A glycine, lacking any side chain to cover its backbone, lay near the end of a helix in the target, a stress responsive A/B barrel domain protein from [Eubacterium] brachy. This helix, the following loop and a second helix formed the site for a 112-residue nanobody. Every structure and change in binding described here was computed, not measured.

Target sequence: MLEHIVMWQMNDDLENVEIVKNLIKERVEALDGVVPDVRKIEVMKDMAETSTHDIAIFVHVEDEKALERYLRHEAHVEVSEKFIKPYTKNRVCIDFKIKPSGNRFYNQ

Starting nanobody: EVQLVESGGGLVQAGGSLRLSCVASGITLSIGGTAWYRQPPGNERDWVATIYGSVILYADSVKGRFTVSRDNAKNTLYLQMNSLEPEDTATYYCWDRKYNIWGQGTLVTVSS

Structure prediction before any mutation:
């Protein structure tokens, strides 16, 4: 199992950053109904003041081949190009292996 | 028994139209995400369209020509295909995200 986590800062000069974040969440989470390889997808957008980044995407996939299919899927590419890249900066990404029944953030 | 059954495929000339149906039994088509895929001869399955809650998504190759819809009373997903082209020739499958099940498919052949 793989956890794919990507985080961004929002661009500084957005007129309504909360509307943009809500749109990112809606469009990204809809990929759950598009890509069979996605086991779980969730966007976190309500950050504590201590956060260095403003929005995060959490994707749970079976393996590296499933991650590659997800990343290359045209629906994911469209969401990234149209709804994420124009409004975000300072992308960071971690991909880590987890046990089949686990989710790192829930410590289950 | 949980089952998805596609129908409405057939032979049609380029420029024509077809309406595909996917009837679900044993589950309720609802918010859980339901999609159309297609498999051209000798190729992998390609995503066509998805309904996920209130969000509707289309592959670029079908935007403006295909319309996906759902009739909850009939527990049926539809794909209206207009302005068909030979490259639309494929076996069309529906997929339910919640149960991760596929139908057996319906063949669409578009002749030039």
């Amino acid at each position: 199992m793989l956890e794919h986590i990507v985080m961004w800062q929002m661009n500084d000069d957005l007129e309504n950053v909360e509307i943009v974040k809500n749109l990112i969440k809606e469009r990204v989470e809809a990929l759950d109904g598009v890509v069979p390889d996605v086991r779980k997808i969730e966007v976190m957008k309500d950050m504590a003041e201590t956060s260095t980044h403003d929005i995060a995407i959490f994707v749970h996939v079976e393996d590296e081949k499933a991650l590659e299919r997800y990343l290359r899927h045209e629906a994911h590419v469209e969401v990234s190009e149209k709804f994420i890249k124009p409004y975000t900066k300072n992308r960071v990404c971690i991909d880590f292996k987890i046990k089949p029944s686990g989710n790192r953030f829930y410590n289950q | 028994e949980v089952q998805l059954v596609e129908s409405g495929g057939g032979l049609v000339q380029a420029g024509g139209s077809l309406r595909l149906s996917c009837v679900a039994s044993g589950i309720t088509l609802s918010i859980g995400g339901t999609a159309w895929y297609r498999q051209p001869p000798g190729n992998e399955r390609d995503w066509v369209a998805t309904i996920y809650g209130s969000v509707i998504l289309y592959a670029d190759s079908v935007k403006g020509r295909f319309t996906v819809s759902r009739d909850n009373a009939k527990n049926t997903l539809y794909l209206q295909m207009n302005s068909l082209e030979p490259e639309d020739t494929a076996t069309y499958y529906c997929w339910d995200r919640k149960y991760n099940i596929w139908g057996q498919g319906t063949l669409v052949t578009v002749s030039s």

Residues are numbered sequentially along each chain, not by an antibody scheme. Each mutant was compared with the parent, the best design up to that point.

## Mutant 1: L57N/Y58H

Both replacements fell in the binder's CDR2, where Leu57 grazed the target's Arg27, Ala30 and Val34, and Tyr58 brushed its Glu78. Against the target, L57N/Y58H made for a far worse predicted binder. No reliable pose emerged. Asparagine may have been too polar beside alanine and valine, although His58 could also have been responsible.

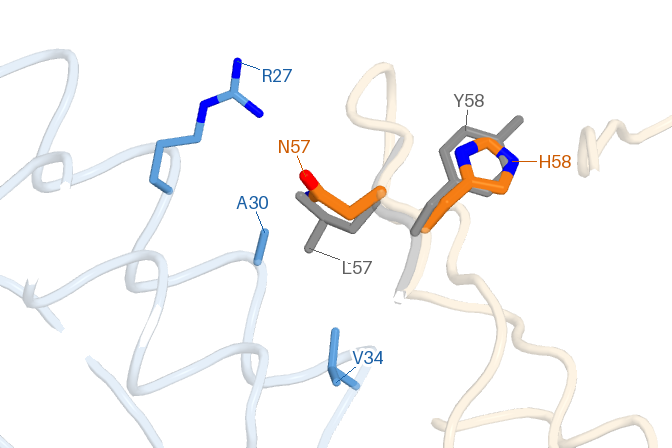
L57N/Y58H overlaid on the parent's pose near Arg27, Ala30 and Val34, with old side chains gray, new ones orange and target residues blue. Throughout, dashed lines are the polar contacts of just the one model drawn; only those that persist from model to model count as bonds in the text.

## Mutant 2: W95H/R97H

In CDR3, Trp95 rested on the target's Gly33, Val34 and Pro36. Binder Arg97 formed a salt bridge with target Asp32 and hydrogen-bonded to the backbone of Asp32, Val38 and Arg39. The W95H/R97H mutant lost much of its predicted affinity and could not be placed with confidence. Histidine, smaller than either original residue and mostly uncharged, probably supplied neither the broad surface nor the long cationic reach.

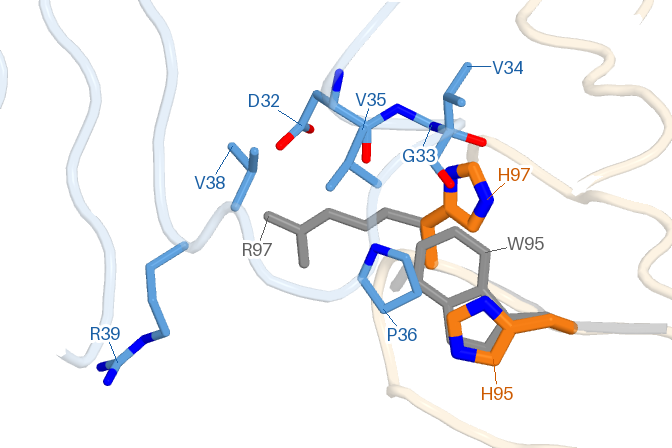
W95H/R97H overlaid on the parent's pose beside the target segment from Asp32 to Arg39.

## Mutant 3: Y52L/R97D

Tyr52 in CDR2 lay against the target's Glu29, Ala30, Asp32 and Gly33 and hydrogen-bonded to Asp32, the salt-bridge partner of binder Arg97. The Y52L/R97D mutant's modelled engagement with the target faded sharply, leaving no dependable pose. Leucine removed a hydroxyl group, while aspartate likely brought a repelling charge toward Asp32.

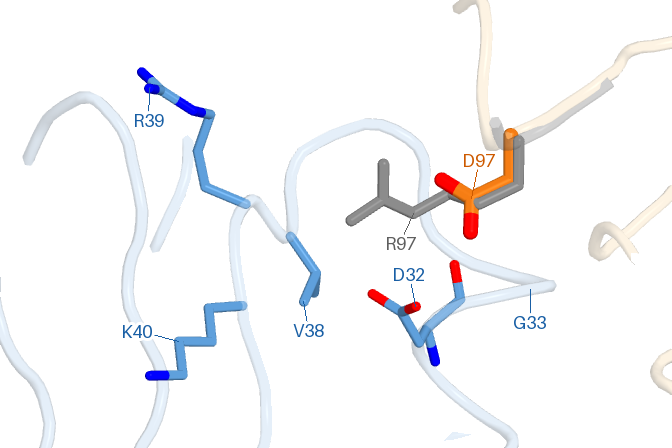
R97D overlaid on the parent's pose near target Asp32, Val38 and Arg39.

## Mutant 4: Y52T/A59I

Binder Tyr52, on the first helix, was replaced along with Ala59, a CDR2 residue just touching target Glu74 on the second. Y52T/A59I gave a large predicted loss of affinity. Its placement was uncertain. Threonine may have been too short to cover the helix, or isoleucine too bulky for position 59.

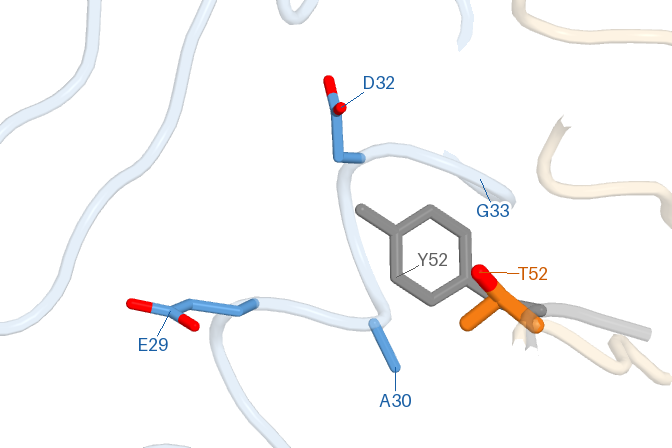
Y52T beside target Glu29, Ala30, Asp32 and Gly33.

## Mutant 5: L57Q/A59V

Binder Leu57 and Ala59 made only glancing contacts, the former around target Val34 and the latter with Glu74. In the model, L57Q/A59V seemed to diminish affinity greatly, and no convincing complex formed. The pair echoed earlier mutants, with an amide at 57 and a branched side chain at 59, and either might have been at fault.

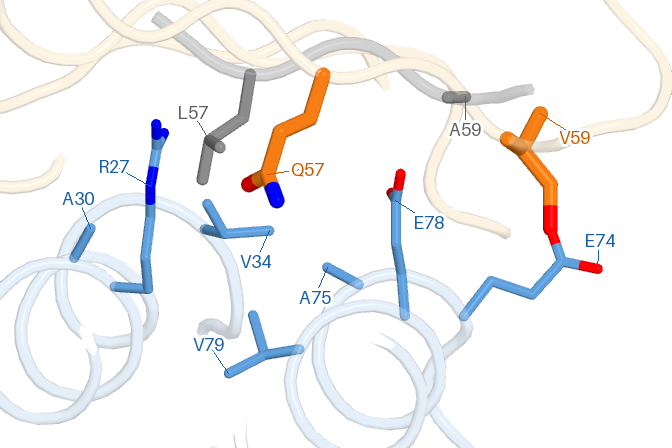
L57Q/A59V near target Ala30, Val34, Glu74 and Val79.

## Mutant 6: V55Y/L57Y

Val55 in CDR2 sat against the target's Glu26 and Ala30, with binder Leu57 lightly touching the same helix. V55Y/L57Y strongly disfavored predicted binding. The model settled on no arrangement. Two large rings may have crowded the helix, or a hydroxyl may have lacked a partner; neither tyrosine was tested alone.

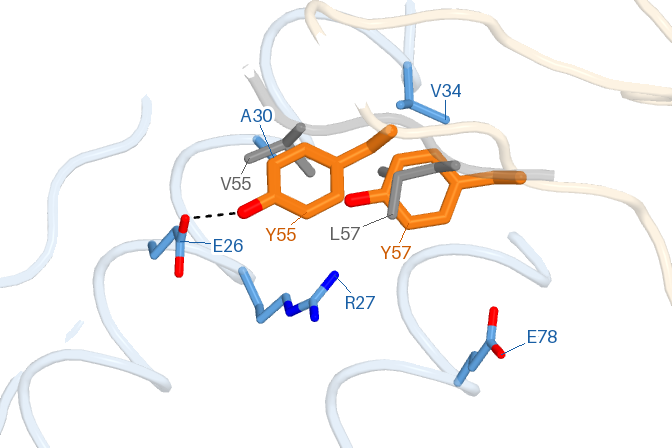
V55Y/L57Y near target Glu26, Arg27, Ala30 and Val34.

## Mutant 7: T50N/R97N

Thr50 in CDR2 nestled against the target's Gly33 and Val34 and hydrogen-bonded to the glycine's backbone, while binder Arg97 paired with Asp32. T50N/R97N made for a much poorer binder in the prediction, with no trustworthy pose. Asparagine can donate hydrogen bonds, but at 97 it probably lacked the necessary length and charge.

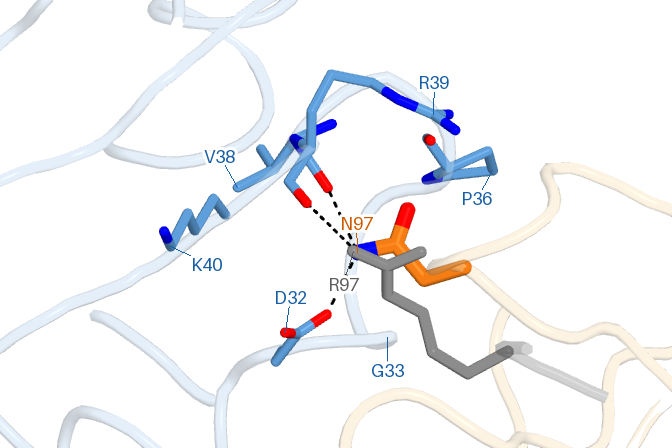
R97N near target Asp32, Pro36, Val38 and Arg39.

## Mutant 8: Y52E/R97M

Binder Tyr52 and Arg97 both made polar contacts with target Asp32. The Y52E/R97M mutant was predicted to lose affinity heavily, and its position was unresolved. Methionine kept a long, flexible chain but could not form a salt bridge. Glutamate at 52 may have compounded this by approaching the target's acidic Glu29 and Asp32.

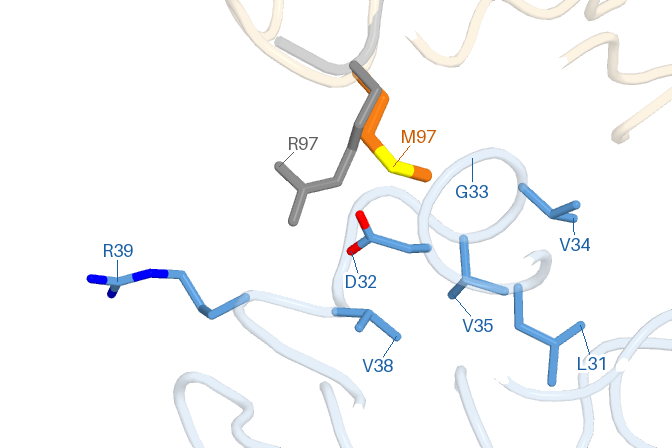
R97M overlaid on the parent's pose beside target Asp32, Gly33, Val38 and Arg39.

## Mutant 9: A35S/L57F

Ala35 in CDR1 only skimmed target Gly33, as binder Leu57 did Arg27, Ala30 and Val34. The A35S/L57F mutant's predicted engagement with the target intensified, and it became the parent.

Ser35 hydrogen-bonded to the backbone of Gly33. Phe57 packed against Ala30, Leu31 and Val34 on one target helix and Ala75 and Val79 on the other, apparently filling a hydrophobic patch that leucine had hardly reached. Elsewhere, binder Ser54 gained a hydrogen bond to target Glu26, and binder Asp60 no longer lay near the like-charged Glu78. The binder's Trp95 lost contact with Val34, and its Trp102 with Pro36. Either replacement, or both, could have produced the gain.

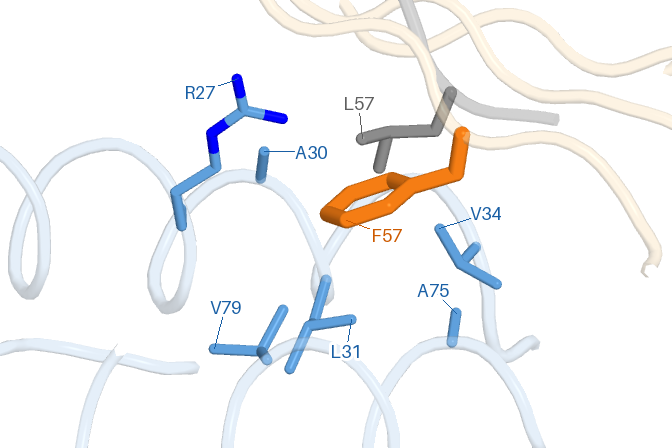
L57F among target Ala30, Leu31, Val34, Ala75 and Val79.

## Mutant 10: F57V/R97D

In the new parent, Phe57 spanned both target helices and Arg97 retained its salt bridge to Asp32. For F57V/R97D, the prediction was a steep loss of affinity without a credible pose. Valine was presumably too small to span the patch, and aspartate again reversed the charge facing Asp32.

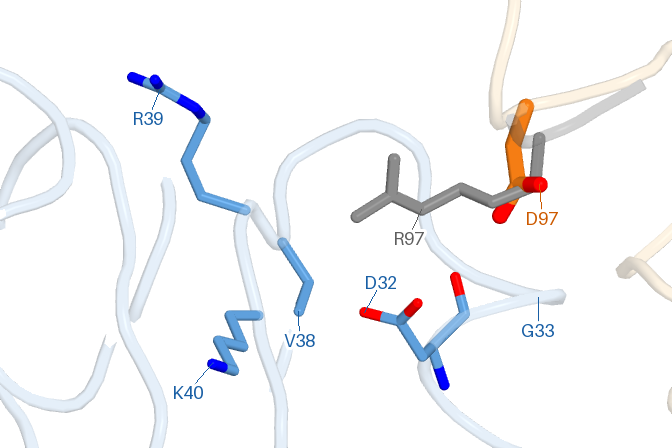
R97D overlaid on the parent's pose near target Asp32, Gly33 and Arg39.

## Mutant 11: V55H/A59H

Binder Val55 now leaned on the target's Glu26, Arg27 and Ala30, while Ala59 still grazed Glu74. V55H/A59H seemed to cut computed affinity severely. The mutant found no definite placement. As in earlier enlargements at these positions, the new side chains may have lacked room, although the slight contact at 59 offered little evidence.

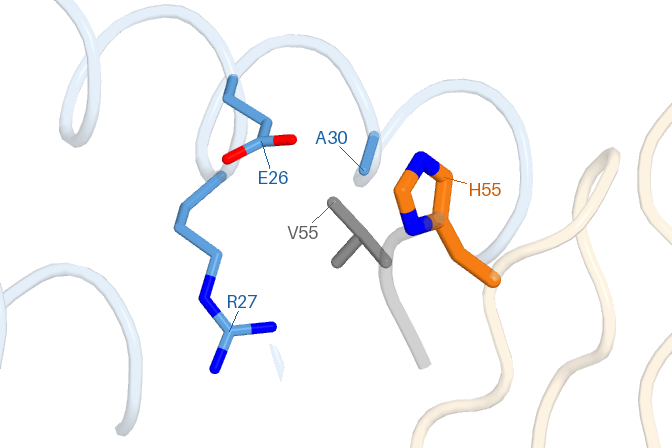
V55H beside target Glu26, Arg27 and Ala30.

## Mutant 12: S54G/Y58R

Ser54 in CDR2 hydrogen-bonded to target Glu26, and binder Tyr58 lightly met Glu74. S54G/Y58R weighed heavily against predicted binding, and no firm pose was obtained. Glycine removed the hydroxyl and may have loosened the loop. Arginine might have been expected to suit a nearby glutamate, so the contacts did not explain any harm from it.

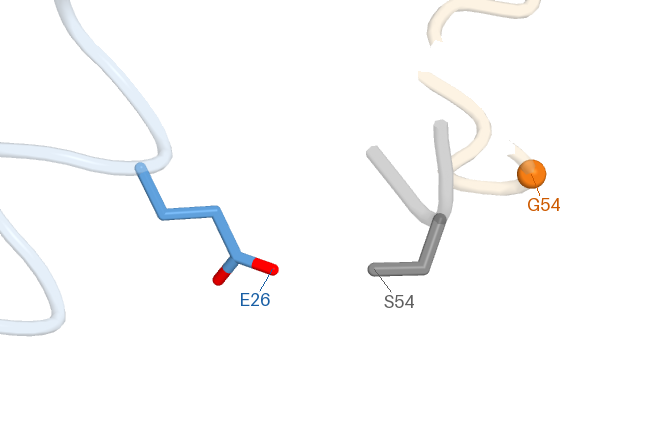
S54G beside target Glu26.

## Mutant 13: W95I/R97Y

Binder Trp95 rested on target Pro36, close to where Arg97 bonded with Asp32 and the loop backbone. W95I/R97Y made for a far weaker modelled binder, with an undetermined pose. Isoleucine gave up the flat ring that suits packing against proline, and tyrosine likely could not stand in for a flexible cation.

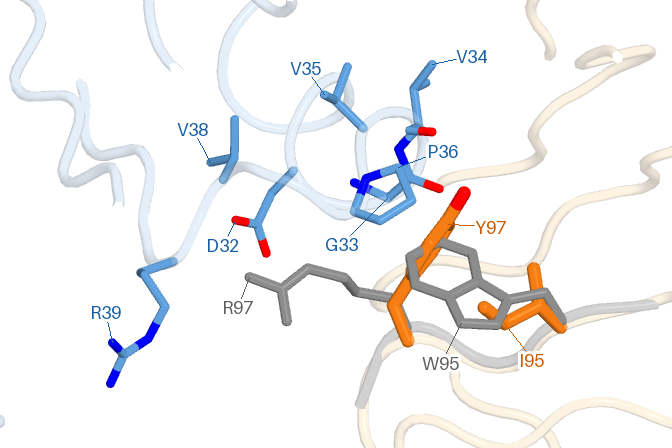
W95I/R97Y overlaid on the parent's pose near target Asp32, Pro36 and Val38.

## Mutant 14: S54H/F57V

Binder Ser54 bonded to target Glu26, and Phe57 covered the nonpolar patch between the helices. The S54H/F57V mutant lost a great deal of predicted affinity and had no clear placement. Valine at 57 had now accompanied a large loss even with Arg97 intact, which suggested a need for bulk there, though His54 remained a possible cause.

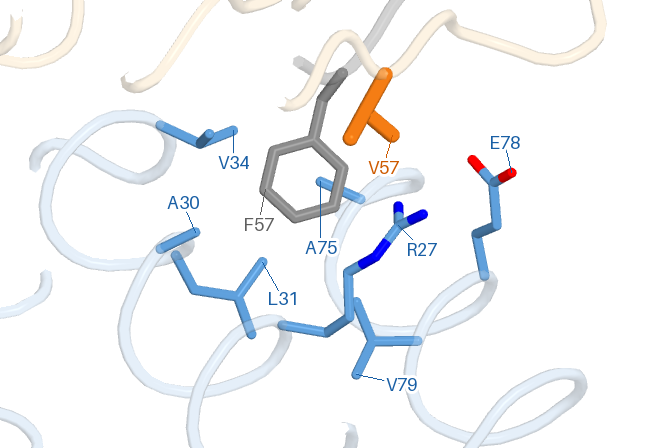
F57V among target Ala30, Leu31, Val34, Ala75 and Val79.

## Mutant 15: T50I/A59K

Binder Thr50 lay against target Gly33 and Val34, and Ala59 sat at the edge of Glu74. The T50I/A59K mutant's computed engagement fell away markedly, yielding no secure pose. Isoleucine may have been too large so near the target's backbone. Lysine's charge should have suited Glu74, but like every other replacement at 59 it added bulk.

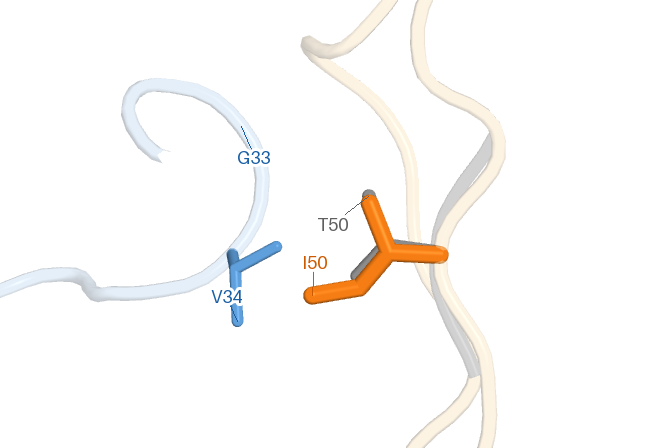
T50I overlaid on the parent's pose at target Gly33 and Val34.

## Mutant 16: S30G/R97K

Ser30 in CDR1 had no persistent contact with the target, whereas binder Arg97 engaged Asp32 and the backbone of Val38 and Arg39. S30G/R97K gave a predicted gain in affinity, and both replacements passed into the next parent.

Lys97 preserved the salt bridge, hydrogen-bonded to the backbone of target Asp32, Val35 and Val38, and lay against Gly33 and Pro36. Its compact ammonium group probably suited the carbonyl oxygens at the helix end. Binder Gly30 still made no steady contact, but an indirect effect on CDR1 could not be excluded.

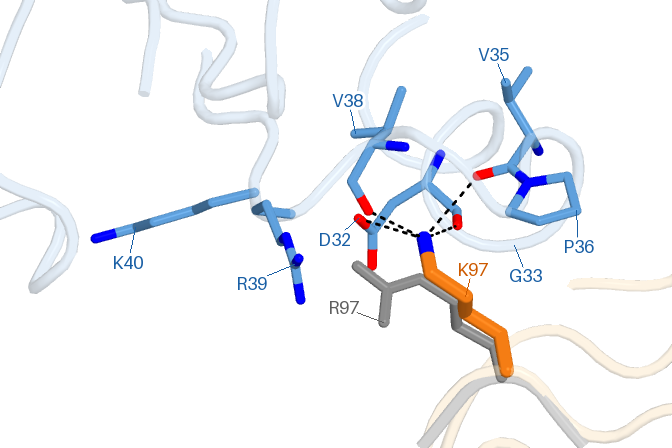
R97K near target Asp32, Val35, Pro36 and Val38.

## Mutant 17: T50R/F57N

Binder Thr50 and Phe57 both touched target Val34, the former also meeting Gly33 and the latter reaching the second helix. T50R/F57N seemed to diminish predicted affinity drastically, and the complex could not be modelled reliably. Arginine probably overfilled a close contact, while asparagine put a small polar group on a hydrophobic surface.

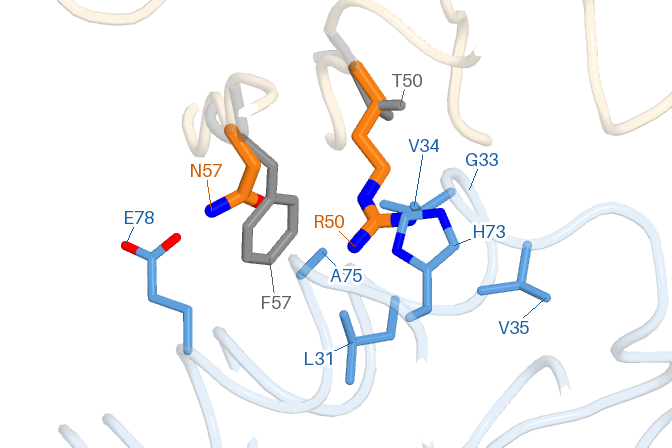
T50R/F57N overlaid on the parent's pose near target Leu31, Gly33, Val34 and Ala75.

## Mutant 18: Y52H/K97R

Binder Tyr52 covered target Glu29, Ala30 and Gly33, and Lys97 held Asp32 and the nearby backbone. Y52H/K97R had a roughly neutral influence on predicted binding, so the parent was retained.

His52 touched only Ala30, while Arg97 kept the salt bridge and restored its former backbone bonds. The binder also gained contacts from Tyr37 to target Pro36 and from Thr50 and Trp95 to Gly33, perhaps offsetting the smaller ring. Either long cation appeared workable at 97.

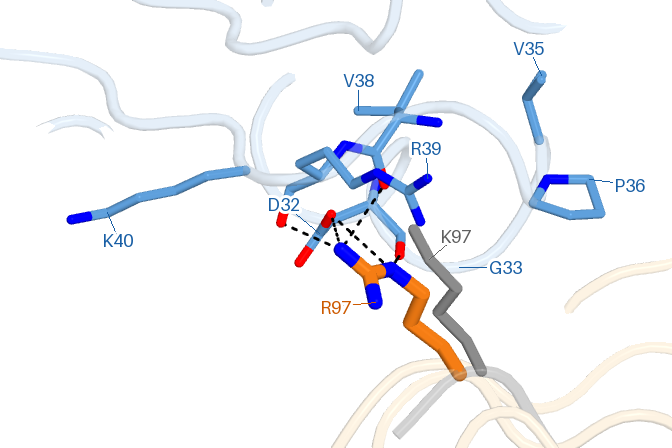
K97R near target Asp32, Val35, Val38 and Arg39.

## What the target favored

The best design was mutant 16, carrying S30G/A35S/L57F/R97K. Its predicted binding was far better than that of the starting nanobody, although the modelled interface was only moderately certain.

Final nanobody: EVQLVESGGGLVQAGGSLRLSCVASGITLGIGGTSWYRQPPGNERDWVATIYGSVIFYADSVKGRFTVSRDNAKNTLYLQMNSLEPEDTATYYCWDKKYNIWGQGTLVTVSS

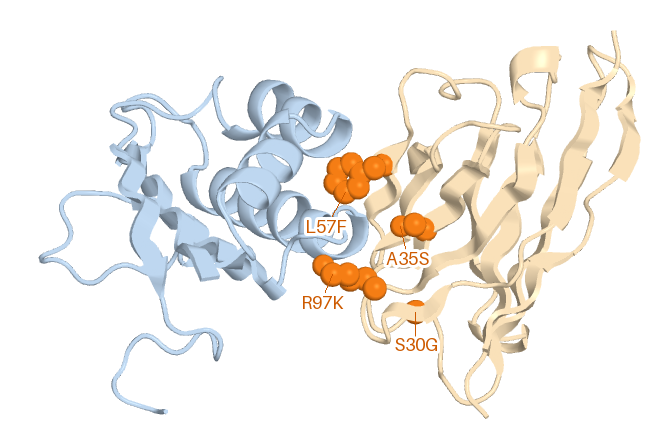
The final complex, with the target pale blue, the binder pale orange and side chains that differ from the start shown as orange spheres.

Because replacements came in pairs, preferences at single positions remained inferences. The predictions favored a long cation, lysine or arginine, at binder position 97 to meet Asp32 and the adjoining backbone, and phenylalanine at 57 to cover the hydrophobic patch between the helices. Around these, they favored small residues at 35 and 50 near Gly33, serine at 54 for Glu26, valine at 55 and alanine at 59. Rings served at 52, against Ala30, and at 95, against Pro36. Framework contacts, never varied, completed the interface: Trp47 lay on target Val34, His73 and Ala75, the backbone of Asp60 bonded to Glu74, and Lys63 paired with Glu78.

On the same predictions, the changes to avoid were neutral or acidic residues at 97, small or polar ones at 57, loss of the ring at 52 or 95, replacement of Ser54 or Tyr58, and added bulk at 50, 55 or 59.